# Minibinder variants against a bacterial RNA polymerase sigma factor

This site on a bacterial RNA polymerase sigma factor posed a problem of mixed chemistry. Its helices displayed leucine, methionine and phenylalanine among arginines and glutamates, so a binder had to cover greasy patches while accommodating the charges beside them. All structures and outcomes described here were computed, not measured in experiments.

Target sequence: MQAEQPDEELMLAYGAGNASAFEVLYSRHRGPLFRFMMRQVREHGTAEELYQDVWQRVITARERYRPEAKFTTWLYQIAHNRLTDHWRAQSHRPPAPEDAVERAEREPDPHTPERQLSAFEERRRLQLALEELPAEQREAVMLRLEQELSLEEIGEITGVGRETVKSRLRYALDKLRQRLNT

Starting design, a helical minibinder of 73 residues: MDRFSMLGILLRAYKLGLKAQLAIVEMEAGGGASPATRRRMRRLRRQIRAAHAALMVQVRKDRAENRRERAAQ

Predicted structure:
Amino acid sequence: MQAEQPDEELMLAYGAGNASAFEVLYSRHRGPLFRFMMRQVREHGTAEELYQDVWQRVITARERYRPEAKFTTWLYQIAHNRLTDHWRAQSHRPPAPEDAVERAEREPDPHTPERQLSAFEERRRLQLALEELPAEQREAVMLRLEQELSLEEIGEITGVGRETVKSRLRYALDKLRQRLNT
Amino acid sequence: MDRFSMLGILLRAYKLGLKAQLAIVEMEAGGGASPATRRRMRRLRRQIRAAHAALMVQVRKDRAENRRERAAQ
Repeated sequence: MQAEQPDEELMLAYGAGNASAFEVLYSRHRGPLFRFMMRQVREHGTAEELYQDVWQRVITARERYRPEAKFTTWLYQIAHNRLTDHWRAQSHRPPAPEDAVERAEREPDPHTPERQLSAFEERRRLQLALEELPAEQREAVMLRLEQELSLEEIGEITGVGRETVKSRLRYALDKLRQRLNT
Repeated sequence: MDRFSMLGILLRAYKLGLKAQLAIVEMEAGGGASPATRRRMRRLRRQIRAAHAALMVQVRKDRAENRRERAAQ
């Protein structure tokens, strides 16, 4: 990651007409954001649709953007709100196919060294542990670990108080400890 | 979307596991970590930094490959 311009400065520059600033901003956040969406909906087509909607909202908001919070707090609030709208539009939800599509280009080489095979097993345990979490716990722990947001920021994103976030994180981390230590 | 190499995927998962371990240790210690616990936290932070650096090298390689693939279209 380049330690050059802060996200907030790039977003302000984009709002002032600098399209290249958006390219940098998008490049930084596209991977983490898409992975976040995939973990919540677990169906690639849906995740891609919602992901695109989040970026469309960022683009639309560019001229009115004010850096009152971290860009990532703002970005993930947009993502959370879009996910909430998605789940409300589907008043109940049959089980979706799990992440088989996500693995297509990432299948391990069967001839990889033993060290790489052990790393595949560790990755699988982490993925399974995350998939077993209730959605709210999974959301909170990913925001905390991958986006490094504070309990207060996660509460702002998810619409709950700091103590609820703390509880979600405790349960999520306890579950991850159990699965990762085996 | 851009594809990621298997090594990049594994490094990302490894880094995330280390961050989860650190978060657990920090939560259990609260404000009063023993010297042994502080040493463990310091070690985990070093491992996370090393994993992040390795991941960033791989991410740059993946981005370069994706650019070549798009240019070939």

Each candidate carried one edit to the binder and was compared with the current lead, initially the starting design.

## 1. A13S

A13S was likely a large improvement, and it became the current lead. In the binder's first helix, serine rested against target R123 just as alanine had. Elsewhere, binder M27 gained contact with target L173, and binder M6 left target E107. A small hydroxyl may have suited the polar surroundings, but the contacts did not explain so large a gain.

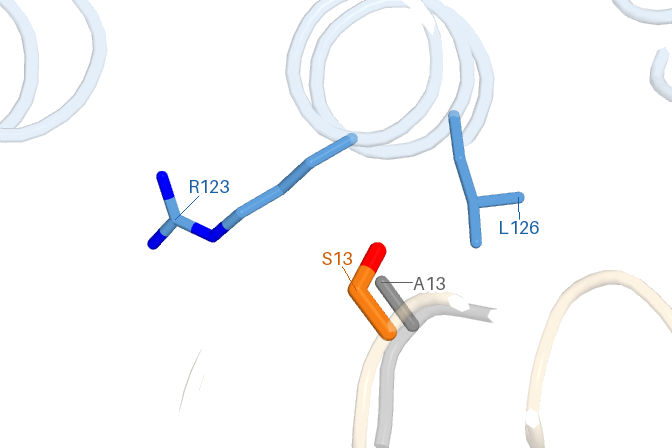
A13S beside target R123 and L126, with the old side chain gray, the new one orange and target residues blue. Each close-up shows one of several predicted models, with close polar atoms joined by dashes; the text counts only contacts that most of the models share.

## 2. A20I

Under A20I, predicted affinity rose sharply, and the edit was carried forward. Alanine, further along the first helix, had only grazed target L145, L173, L176 and L180. Isoleucine packed against L145 and L176, although binder K19 lost its packing on target L145. The larger, branched side chain probably filled hydrophobic space that a methyl group had left open.

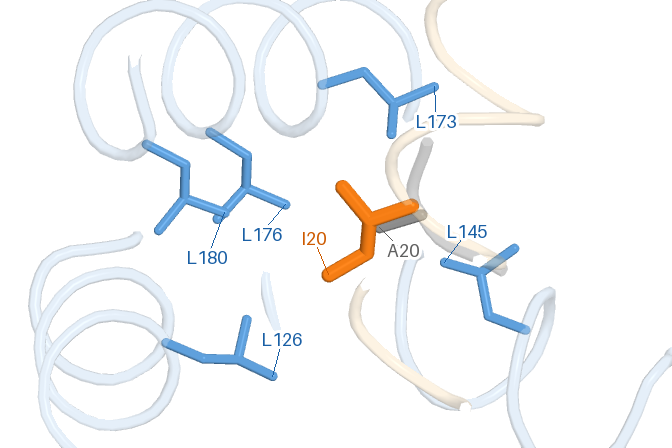
A20I among target L126, L145, L173, L176 and L180.

## 3. K19W

Modeling suggested that K19W greatly loosened binding, so the current lead stood. Lysine had formed a salt bridge with target E148, in a loop, and a hydrogen bond to the backbone of target L145. With tryptophan, the binder could not be placed reliably. A bulky, neutral ring presumably could not replace the charged amine that made both links.

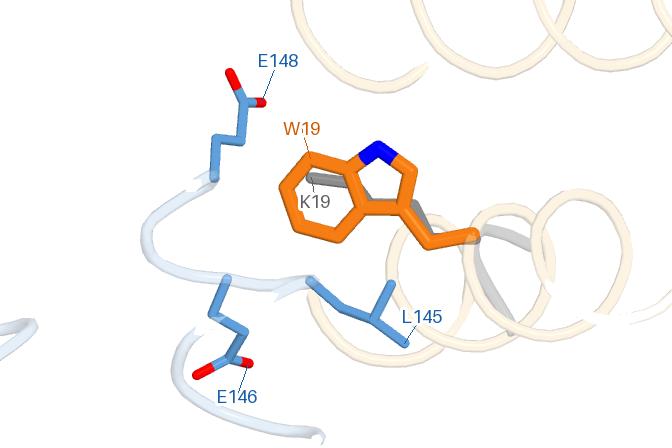
K19W with target L145, E146 and E148.

## 4. S13R

The S13R candidate was predicted to bind far worse and was dropped. Arginine kept serine's contact with target R123 and added salt bridges to target E102 and E105, plus a hydrogen bond to target Q127. It also brought a positive charge close to R123. Repulsion or crowding there may have outweighed the new polar contacts.

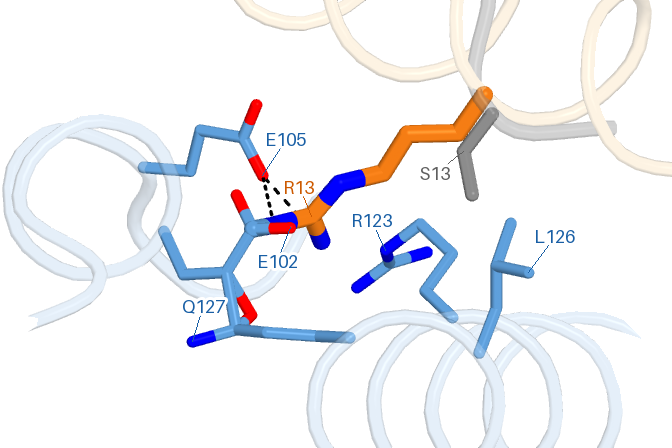
S13R with target E102, E105, R123, L126 and Q127.

## 5. G17S

G17S appeared to leave predicted binding strength about the same and was not kept. Glycine and serine alike only brushed target L126 from the first helix, so the added hydroxyl seemed tolerated without finding a useful partner.

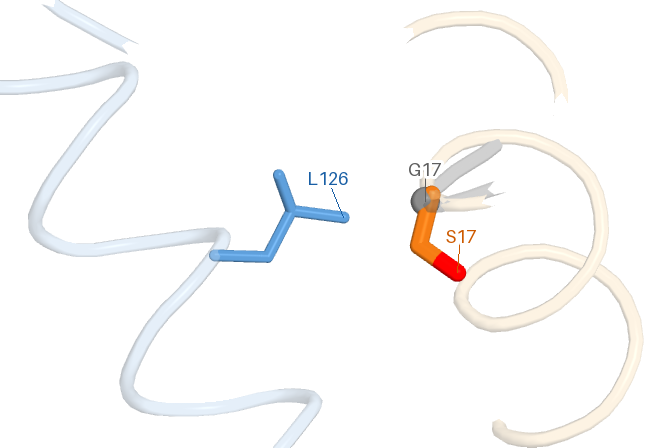
G17S near target L126.

## 6. I9Q

I9Q was likely a wash, and the current lead retained isoleucine. That first-helix side chain had lain against target R123, whereas glutamine hydrogen-bonded to it. Arginine offers both a hydrocarbon stem and a polar tip, so one interaction may have been exchanged for another of similar worth.

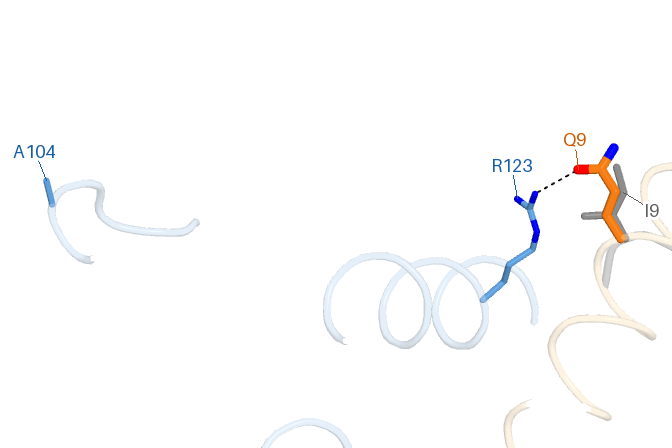
I9Q with target A104 and R123.

## 7. I24V

Under I24V, computed affinity held roughly steady, and the lead was unchanged. Valine, one carbon smaller, preserved isoleucine's packing against target L173 and R177, which lay a helical turn apart. Binder Q21 also picked up target T182. Either branched side chain seemed sufficient to cover this patch.

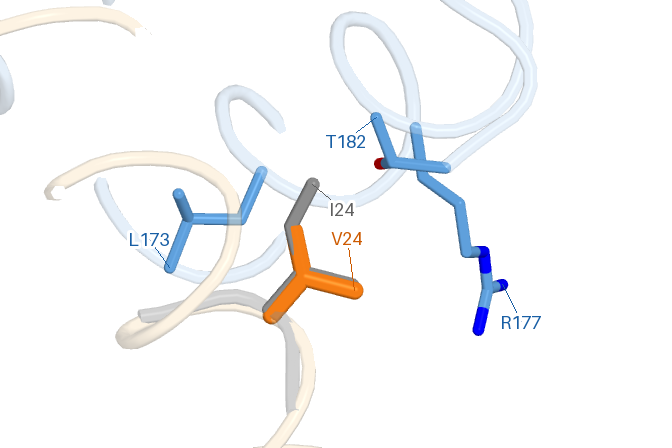
I24V with target L173, R177 and T182.

## 8. A23M

The modeled complex suggested that A23M weakened binding, and the edit was set aside. Alanine had sat against target L173. Methionine kept that contact and reached target R144 and L145, while binder K19 regained packing on L145. These additions did not explain the loss, though fitting a long, flexible chain here may have cost more than it returned.

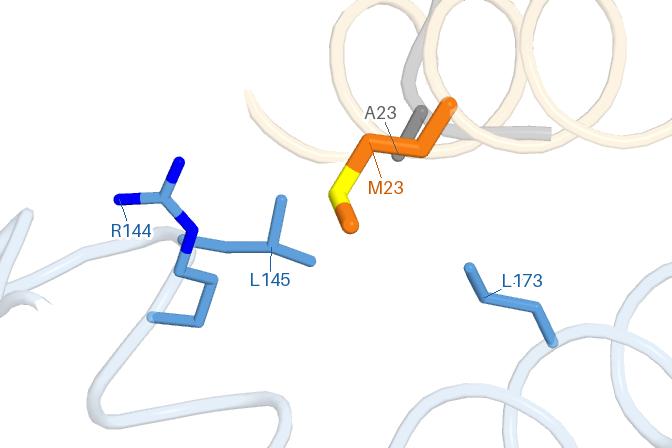
A23M with target R144, L145 and L173.

## 9. F4Y

The F4Y candidate was expected to bind about as well as the current lead and was not adopted. In the loop before the binder's first helix, phenylalanine had made only glancing contact with target R35. Tyrosine skimmed target G31, R35 and R106, but its hydroxyl established no firm interaction.

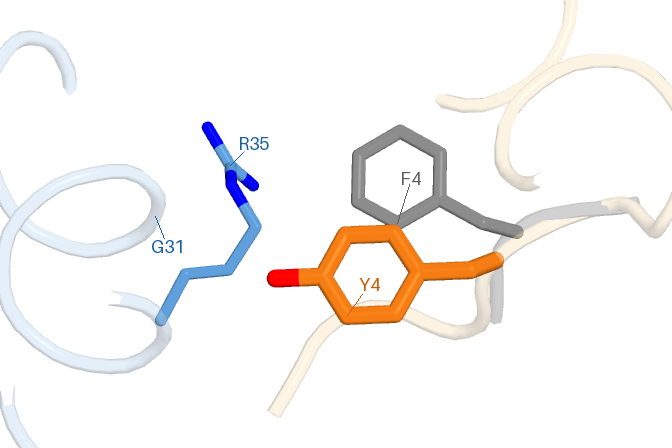
F4Y near target G31 and R35.

## 10. F4E

F4E was predicted to make the binder more potent at binding, and this candidate became the current lead. Where phenylalanine had hardly engaged target R35, glutamate formed a salt bridge with it. Since tyrosine had made little difference, the gain probably came from complementary charge rather than polarity alone.

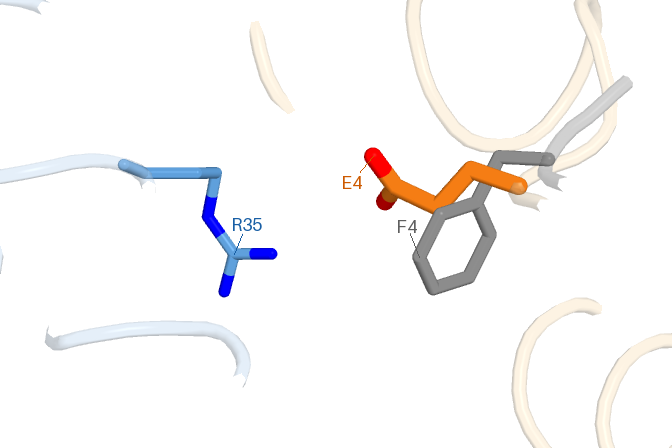
F4E beside target R35.

## 11. L16R

L16R was likely a major setback and was discarded. From the middle of the first helix, leucine had nestled against target L126, M142, L145 and E146. The arginine candidate yielded no trustworthy binding arrangement. Burying a charge in this largely nonpolar patch was plausibly too costly, even with a glutamate nearby.

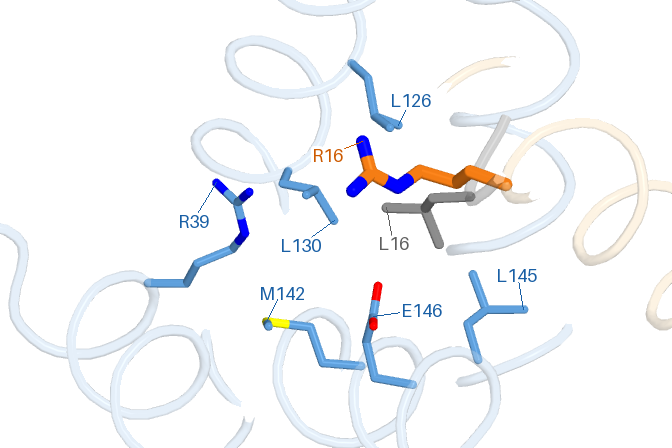
L16R with target R39, L126, L130, M142, L145 and E146.

## 12. G8A

Under G8A, modeled affinity stayed about level, and glycine remained in the lead. Neither residue made a lasting contact with the target from this first-helix position. Alanine generally favors helices more than glycine does, but no benefit was evident here.

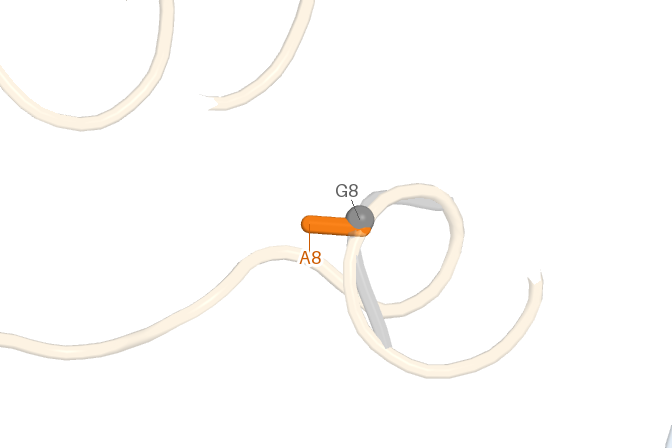
G8A, with no target residue close enough to be drawn.

## 13. M6V

The modeled complex indicated that M6V left binding essentially unchanged, and the edit was not carried forward. Near the start of the first helix, valine leaned on target F120 as methionine had. A shorter hydrophobic side chain apparently served this aromatic ring equally well.

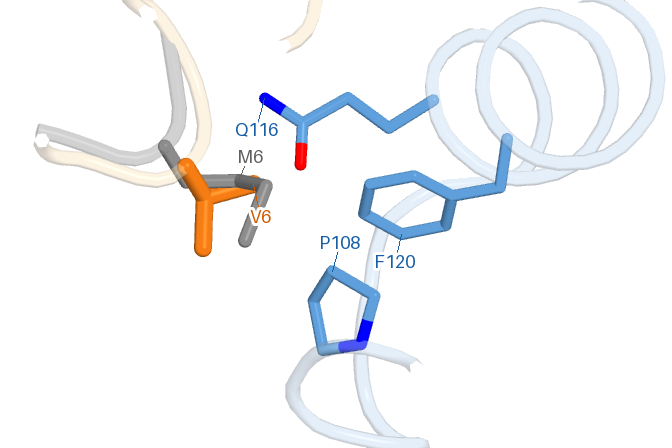
M6V with target P108, Q116 and F120.

## 14. L16S

For the L16S candidate, the prediction was much weaker binding, so leucine stayed. No dependable pose emerged to show what became of its contacts with target L126, M142, L145 and E146. Serine was probably too small and polar to cover that patch. Together with L16R, this pointed to a need for nonpolar packing.

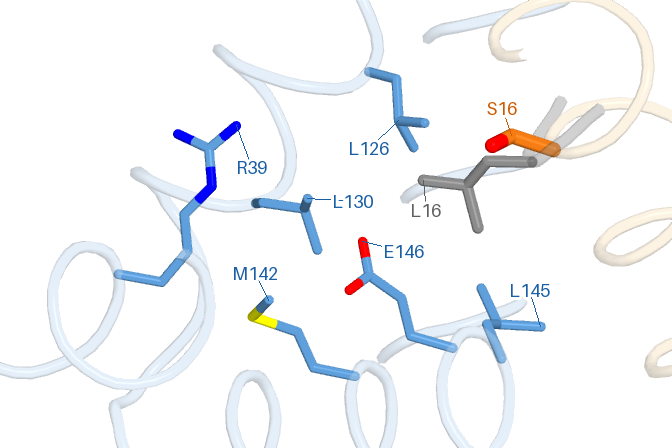
L16S with target R39, L126, L130, M142, L145 and E146.

## 15. S13M

S13M was predicted to render the binder far less potent at binding and was rejected. Serine had contacted target R123, but the binder now adopted a different pose, with methionine against target F22 and E23. As both arginine and neutral methionine fared badly, limited room at binder position 13 seemed a better explanation than charge alone.

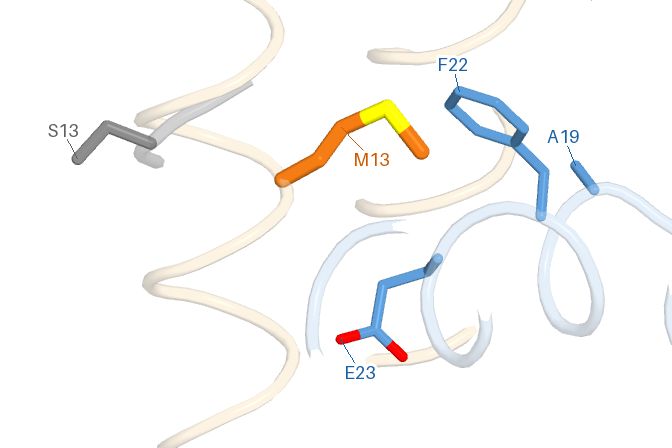
S13M with target A19, F22 and E23, the old binder laid onto the new pose.

## 16. M6I

M6I likely made little difference, and the current lead kept methionine. Isoleucine packed against target R106 in place of target F120. Along with the valine result, this suggested that binder position 6 accepted several hydrophobic shapes and did not depend strongly on one partner.

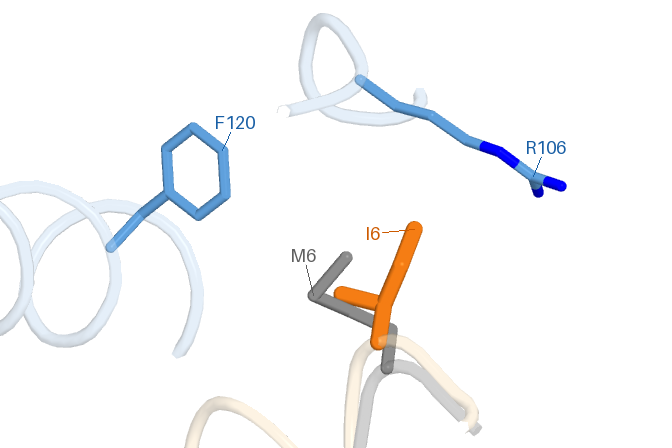
M6I with target R106 and F120.

## 17. L16W

Under L16W, predicted affinity fell steeply, and the lead stood. Tryptophan retained leucine's partners and added target L130, but the binder shifted. Binder L10 lost target F120 and R123, and binder S13 also lost R123. New contacts, including binder M6 with target Q116 and binder I9 with target A119, evidently did not compensate. The large ring may have levered the helix out of its seat.

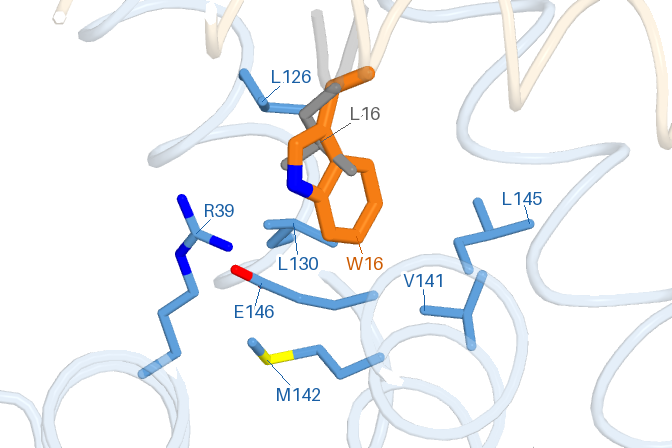
L16W with target R39, L126, L130, V141, M142, L145 and E146.

## The best design and what the target favored

The best design combined A13S, A20I and F4E, and was predicted to bind far better than the start.

Final sequence: MDRESMLGILLRSYKLGLKIQLAIVEMEAGGGASPATRRRMRRLRRQIRAAHAALMVQVRKDRAENRRERAAQ

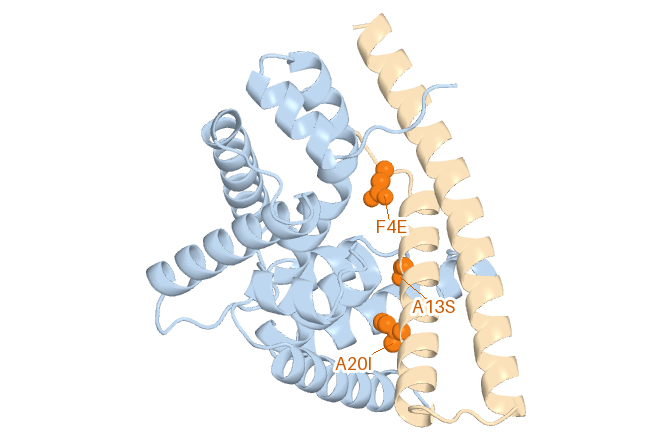
The whole final complex, with the target pale blue, the binder pale orange and side chains that differ from the start as orange spheres.

The predictions favored an interface carried by the binder's first helix, with medium-sized hydrophobic side chains at its center: L16 against target L126, M142 and L145, and I20 against target L145 and L176. Binder L10, I24 and M27 extended the packing on either side. Small residues did best at binder positions 13 and 23, serine and alanine respectively. Around this core, the models favored complementary charges, pairing binder E4 with target R35 and binder K19 with target E148. Binder D2 and E28 also bridged to target R30 and R177, respectively, though neither was varied.

Binder positions 6, 8, 9, 17 and 24 tolerated the edits tried without benefiting. The predictions argued against long side chains at 13 and 23, against trading K19 for a bulky aromatic, and against charged, small polar or oversized replacements for L16, even where a larger residue touched more of the target.